User: A tryptophan sits among the helices and loops of this site on a Neisseriales transglycosylase SLT domain-containing protein. The binder is a nanobody, and both chains are numbered sequentially.

Target: MLKKLLQLLFIINISNSLAISVTNYSDEKPKSANYYTTSHSAPQKLKPGSACWSRAESRYGVPASLLVAIAKVESRFNPRALGKNDNGSYDIGLMQINSGWLKKLQQYNISENDLYDPCTNIMVGAWILSDNINRLGYNWNAVGAYNAKTISKREKYAKKVHKAIIELGYNN

Starting nanobody: QVQLQESGGGLVQPGGSLRLSCAASGTIYPINVMGWYRQAPGKERELVASILTSGSAKYAESVEGRFTISRDNVKNTLYLQMNSLKPEDTAMYYCRDVLRGSWGQGTQVTVSS

Predicted structure:
Amino acid sequence: MLKKLLQLLFIINISNSLAISVTNYSDEKPKSANYYTTSHSAPQKLKPGSACWSRAESRYGVPASLLVAIAKVESRFNPRALGKNDNGSYDIGLMQINSGWLKKLQQYNISENDLYDPCTNIMVGAWILSDNINRLGYNWNAVGAYNAKTISKREKYAKKVHKAIIELGYNN
Amino acid sequence: QVQLQESGGGLVQPGGSLRLSCAASGTIYPINVMGWYRQAPGKERELVASILTSGSAKYAESVEGRFTISRDNVKNTLYLQMNSLKPEDTAMYYCRDVLRGSWGQGTQVTVSS
Repeated sequence: MLKKLLQLLFIINISNSLAISVTNYSDEKPKSANYYTTSHSAPQKLKPGSACWSRAESRYGVPASLLVAIAKVESRFNPRALGKNDNGSYDIGLMQINSGWLKKLQQYNISENDLYDPCTNIMVGAWILSDNINRLGYNWNAVGAYNAKTISKREKYAKKVHKAIIELGYNN
Repeated sequence: QVQLQESGGGLVQPGGSLRLSCAASGTIYPINVMGWYRQAPGKERELVASILTSGSAKYAESVEGRFTISRDNVKNTLYLQMNSLKPEDTAMYYCRDVLRGSWGQGTQVTVSS
């Protein structure tokens, strides 16, 4: 399976972890779910094990279970969520994609309306997380940077994600 | 794949202490969540404590103040220091890589007079 093969290659090349991080996490551009499939004609709440989470992991090299935990923290799995920020920007959908990304996303044919599609939103969120990992290292500071800029706020965010991971993974 | 091996369980008197260890080998991701779970006979498995690679930890209410989770990221070893042990702490204790869903085989802790 492609996912297992990518994980195995990732595993075998531990000594080249920097090269793997650079090539696997930030090189791929996000794409709309409509570009890949029409199977998402009706909105559904996505859960661990969904093809969209696994597809994002395969494409951007970030764990699907981590992405699911972030979505729980950001929107409680509400693909219609809209958050307002003090600076006039807003956060859109399942992974709470900031409106500041919209100009760049348009270059990839992803509109604001597309971000209400759960699969599109997941792919964009994974791309943002992979970019954080590339810039900040493969660590919990990069996870914290998904939501916050200061170290103390990043640590607080990481604790929220930690709690979500435990809650979601408890029944394995 | 990651392989997890627990050790340090045993028989101890109420009020005593034990230290559990979990050696992780194979592929270790720098972003991970490790945890100790326990299962008493006839009960569901429950989280005892969990810890991020950063050292940030969380505890079940029943063990907070008595148990301490820690990790050595160089040796890839997870620890659980268990103090002030009570009969209700009797269980099989499991090490887990929570993000990957991997389990160790478990180590028995028995607290009895």

How do they meet?

Expert: Every structure and binding change here is computed, not measured. That tryptophan, target Trp140, meets the binder's CDR1 and CDR2, while CDR3 reaches target Ser65, Leu66 and the helix carrying Ile165 and Ile166.

User: Binder Val98, in CDR3, packs against those two isoleucines. Briefly: Val98→Ile and binding?

Expert: Impairs it, by prediction. The pose shifts, Ile98 only grazes target Ile165, and binder Ser50 loses target Ile166. The extra carbon may fit awkwardly in this setting.

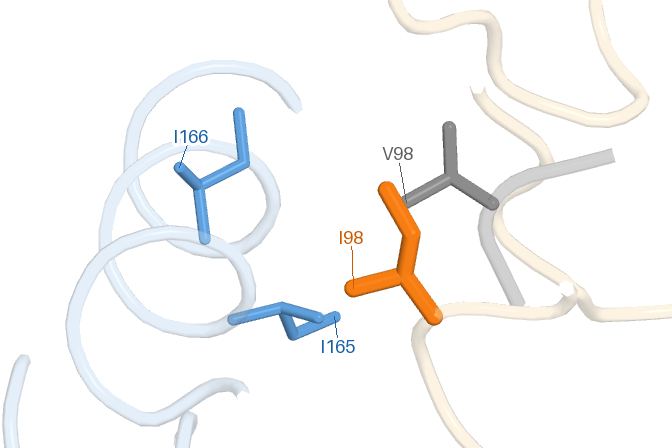
Val98→Ile by target Ile165 and Ile166, with the old side chain gray, the new orange and target residues blue. Here and below, any dashes link polar atoms that lie close in one sampled model; some don't hold up in repeat predictions, and the text doesn't count them.

User: Binder Ile31, in CDR1, contacts target Tyr138, Asn139, Trp140 and Val143. In CDR3, Arg96 hydrogen-bonds to target Gly169's backbone, and Leu99 contacts target Ser65, Leu66 and Ile165. Does Ile31→Phe/Arg96→Tyr/Leu99→His make the binder less effective?

Expert: Yes, far less in the prediction, with no reliable pose. Three rings may crowd the interface, but none can be blamed individually.

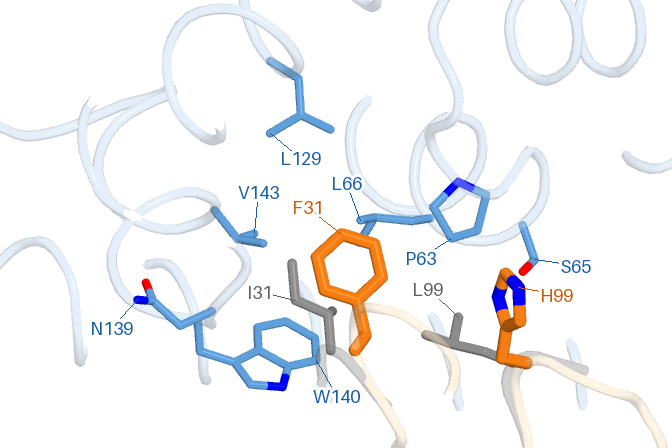
Ile31→Phe and Leu99→His, overlaid on the earlier pose near target Leu66 and Trp140.

User: Binder Ser54, in CDR2, brushes target Trp140, Val98 meets the isoleucines, and Gly101 in CDR3 has no consistent contact. Should Ser54→Tyr/Val98→Trp/Gly101→Ser go into affinity maturation?

Expert: No; it is predicted to undermine binding severely. No convincing complex emerges, perhaps because the aromatic side chains need too much room.

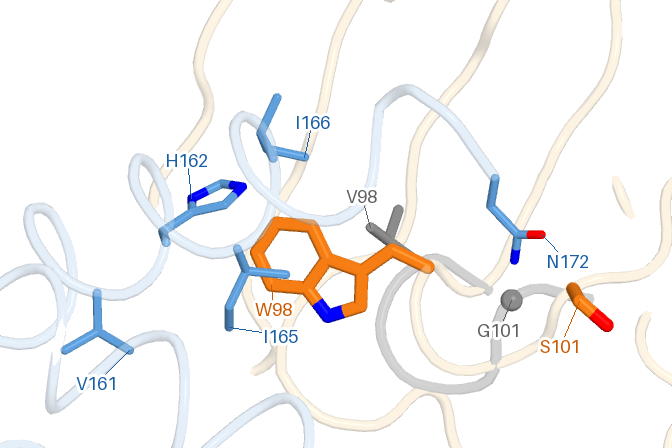
Val98→Trp and Gly101→Ser, overlaid on the earlier pose near target Ile165 and Ile166.

User: Binder Leu52, in CDR2, rests on target Trp140 and His162. Is Leu52→Met tolerated without loss of affinity?

Expert: Yes, and predicted affinity improves greatly, making this the best design so far. Met52 keeps both contacts and adds target Ala158, probably because its unbranched, flexible chain reaches farther. Binder Thr53 now hydrogen-bonds to Trp140, Ser54 packs against it, and Arg96 packs against target Gly169.

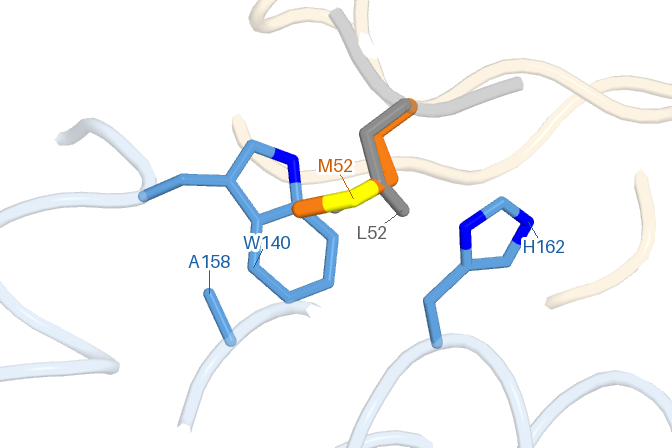
Leu52→Met among target Trp140, Ala158 and His162.

User: Binder Pro30, in CDR1, lies against target Tyr138, while Thr53 and Arg96 make those hydrogen bonds. Is Pro30→Tyr/Thr53→Arg/Arg96→Asn a gain, a loss or neutral?

Expert: A large predicted loss, with the placement left uncertain. Arginine may be too long for position 53, though the substitutions cannot be separated.

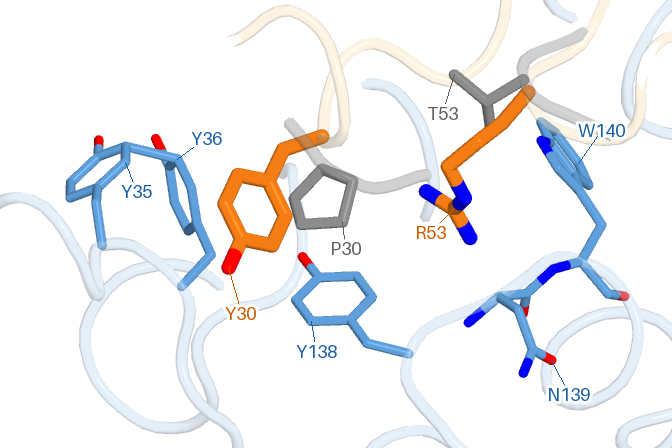
Pro30→Tyr and Thr53→Arg, overlaid on the earlier pose near target Tyr138 and Trp140.

User: Binder Ser54 now leans on target Trp140. Is Ser54→Val worse than the best design so far?

Expert: Yes, modelled binding is worse. Val54 scarcely reaches Trp140, and binder Thr53 loses its hydrogen bond. Binder Val33 gains target Ile166 as framework Leu47 loses it. Branching at 54 may disturb the loop.

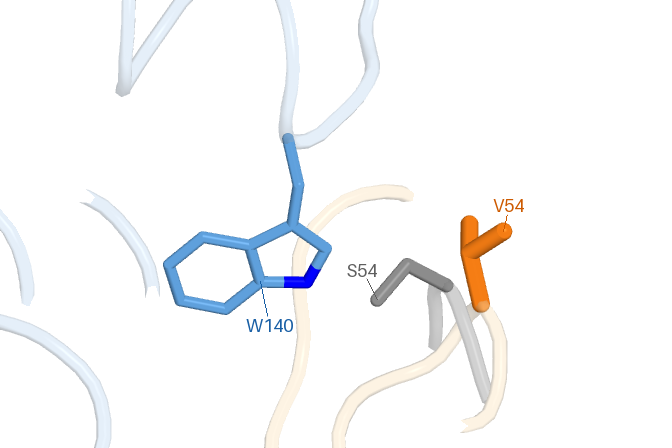
Ser54→Val beside target Trp140.

User: Binder Met52 spans target Trp140, Ala158 and His162. Briefly: Met52→Arg and binding?

Expert: Impairs it sharply in the model, which finds no dependable pose. Burying a charge among those rings is probably costly.

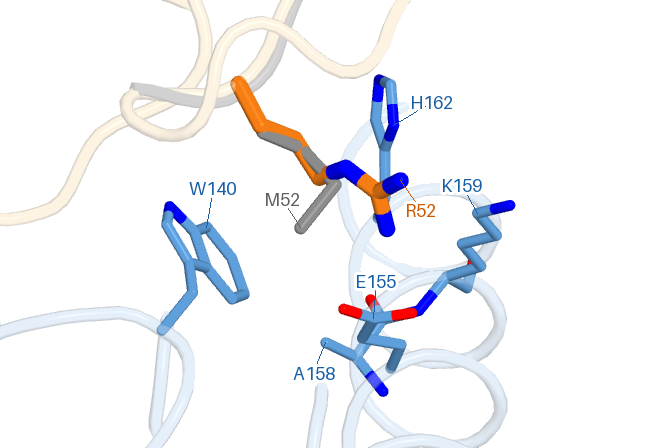
Met52→Arg, overlaid on the earlier pose near target Trp140, Ala158 and His162.

User: Binder Met52 has those partners, and Val98 and Leu99 share target Ile165. Does Met52→Pro/Val98→Lys/Leu99→Ile weaken binding?

Expert: Yes, heavily, by prediction, and the docking is unresolved. Proline could distort CDR2, or lysine could put charge against nonpolar side chains.

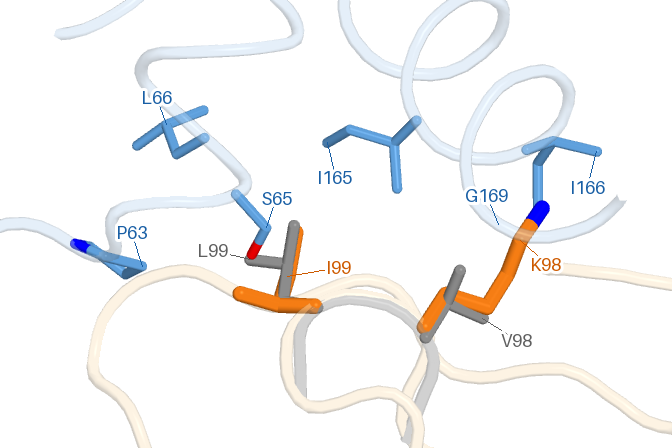
Leu99→Ile and Val98→Lys, overlaid on the earlier pose near target Leu66, Ile165 and Ile166.

User: Binder Met52 packs by target Trp140, Arg96 holds target Gly169, and Arg100 in CDR3 has no stable partner. Should Met52→Lys/Arg96→Thr/Arg100→Met go forward?

Expert: No; expected binding falls steeply, without a trustworthy pose. Charge at 52 is again a suspect, though not isolated here.

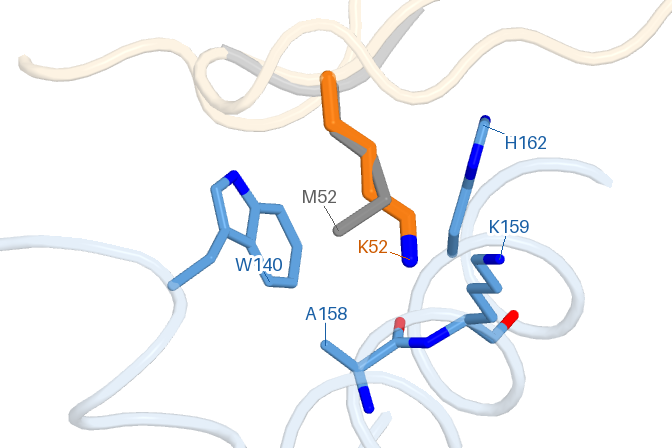
Met52→Lys, overlaid on the earlier pose near target Trp140, Ala158 and His162.

User: Binder Val98 still touches target Ile165 and Ile166. With Met52 present, is Val98→Ile tolerated?

Expert: Yes, with predicted affinity about unchanged. Ile98 packs against Ile165 alone. The earlier penalty seems to depend on context, but isoleucine helps in neither setting, so valine stays.

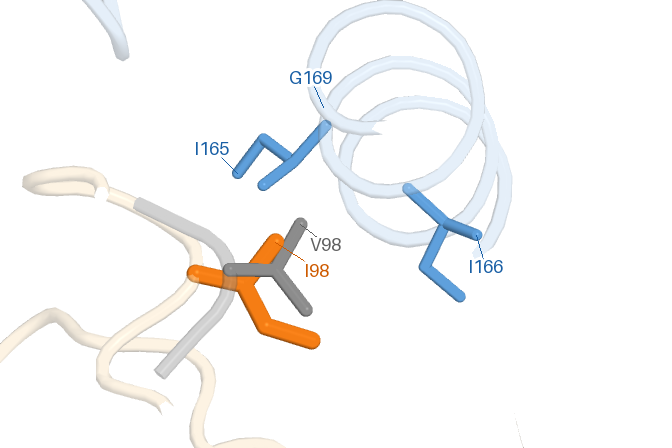
Val98→Ile near target Ile165, Ile166 and Gly169.

User: Binder Lys58, in CDR2, lies against target His162 and Lys163. Label Lys58→Ile as gain, loss or neutral.

Expert: A predicted gain, and now the best design so far. The pose moves, but Ile58 keeps both partners. Removing a positive charge beside Lys163 plausibly relieves repulsion.

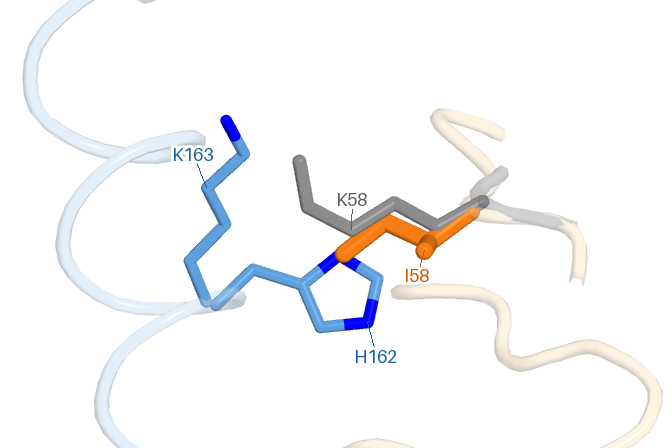
Lys58→Ile by target His162 and Lys163, with the old binder overlaid on the new pose.

User: Binder Ile31 now nestles among target Leu66, Tyr138, Asn139, Trp140 and Val143. Is Ile31→Tyr worse at binding?

Expert: Yes, far worse as computed, with no credible pose. This pocket seems too tight for an aromatic ring, consistent with the variant containing Phe31.

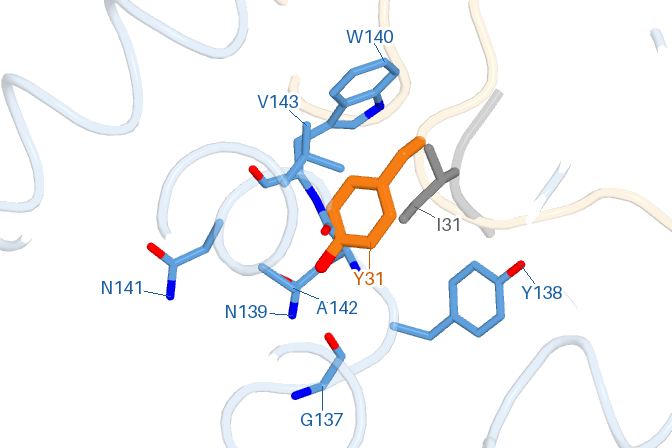
Ile31→Tyr, overlaid on the earlier pose near target Tyr138, Trp140 and Val143.

User: Binder Pro30 currently touches target Tyr35 and Tyr138. Briefly: Pro30→Phe and binding?

Expert: No real predicted effect, so proline stays. In a shifted pose, Phe30 keeps only Tyr138 while binder Ile31 gains target Ile133, perhaps an even trade.

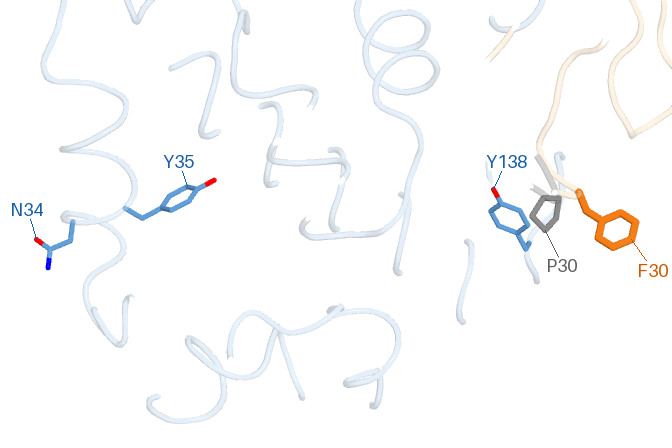
Pro30→Phe near target Tyr35 and Tyr138.

User: In this design, binder Ser54 contacts target Trp140, Arg96 only skims target Tyr170, and Arg100 lacks a steady partner. Does Ser54→Met/Arg96→Phe/Arg100→Ile make binding less effective?

Expert: Yes, predicted binding is much weaker. The binder repositions, with Met54 against target Trp140 and Glu155, Phe96 against Tyr170, and Ile100 still unengaged. These contacts don't explain the drop.

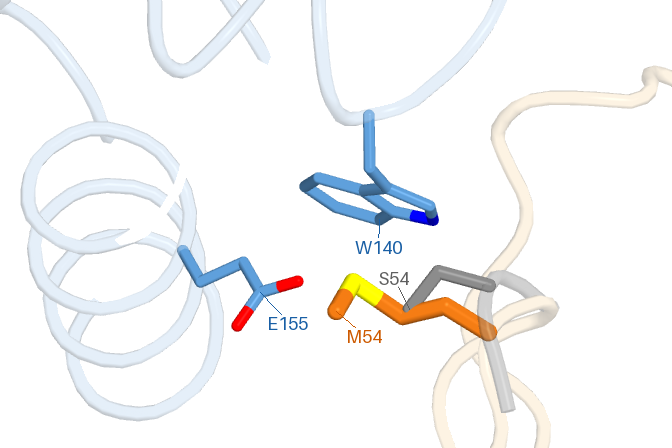
Ser54→Met beside target Trp140 and Glu155.

User: Binder Thr53 hydrogen-bonds to target Trp140, Ile58 meets target His162 and Lys163, and Leu99 contacts target Ser65, Leu66 and Ile165. Should Thr53→Ser/Ile58→Thr/Leu99→Ile go forward?

Expert: Yes; it is predicted to boost binding and becomes the best design so far. The pose adjusts: Ser53 retains the hydrogen bond, Thr58 hardly touches His162, and Ile99 packs against target Pro63 and Ile165, keeping a backbone hydrogen bond to Ser65. Binder Ile31 gains target Ile133. The nonpolar packing may settle better, but no single substitution can take the credit.

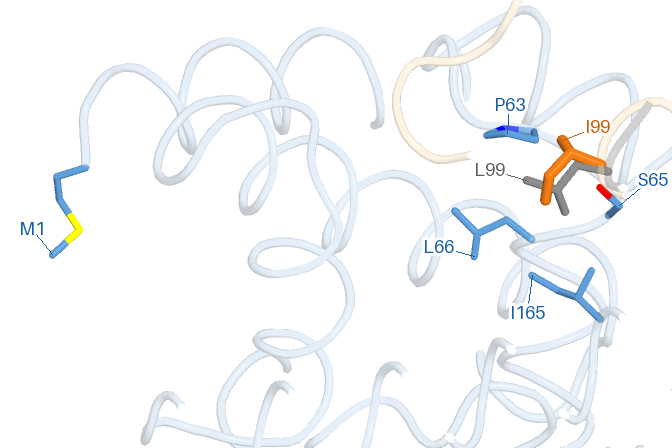
Leu99→Ile among target Pro63, Ser65, Leu66 and Ile165.

User: Binder Arg96 here packs against target Gly169 and hydrogen-bonds to its backbone. Is Arg96→Lys tolerated?

Expert: Yes, modelled affinity is comparable, though the pose shifts and Lys96 makes no lasting contact. That hydrogen bond apparently contributes little. Arginine is retained.

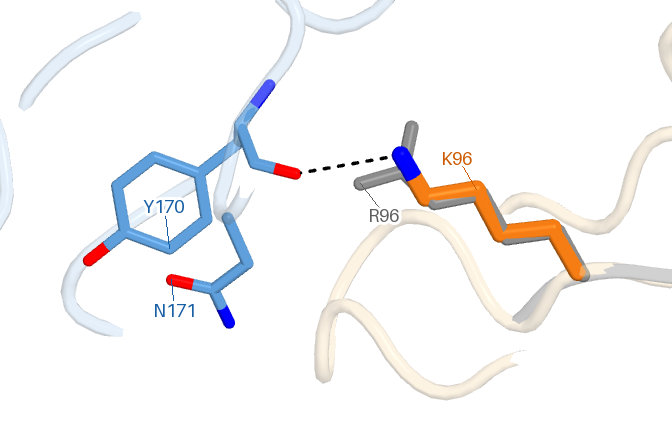
Arg96→Lys near target Tyr170 and Asn171, with the old binder overlaid on the new pose.

User: Which design is best overall?

Expert: The one carrying Leu52→Met/Thr53→Ser/Lys58→Thr/Leu99→Ile, with a confidently modelled interface and far better predicted binding than the start.

Final nanobody: QVQLQESGGGLVQPGGSLRLSCAASGTIYPINVMGWYRQAPGKERELVASIMSSGSATYAESVEGRFTISRDNVKNTLYLQMNSLKPEDTAMYYCRDVIRGSWGQGTQVTVSS

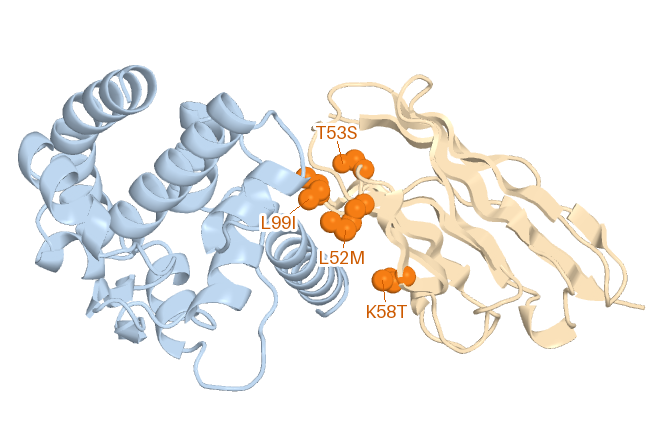
The final complex, with the target pale blue, the binder pale orange and side chains differing from the start as orange spheres.

User: What does this target want from a binder?

Expert: The predictions favor close, mostly nonpolar packing around target Trp140 and the helix bearing His162, Ile165 and Ile166. Binder Ile31 fills the pocket beside Trp140, Val33 bridges that ring and the helix, and flexible Met52, the clearest single gain, reaches target Ala158. Small hydroxyl side chains suit binder 50, 53 and 54, with Ser50 hydrogen-bonding to His162 and Ser53 to Trp140. Compact aliphatic residues suit binder 98 and 99, and an uncharged one suits 58.

Binder 30 accepts phenylalanine and 96 accepts lysine, without benefit. The predictions argue against an aromatic ring at 31, positive charge at 52 and valine at 54, and every variant combining several bulky replacements fares badly.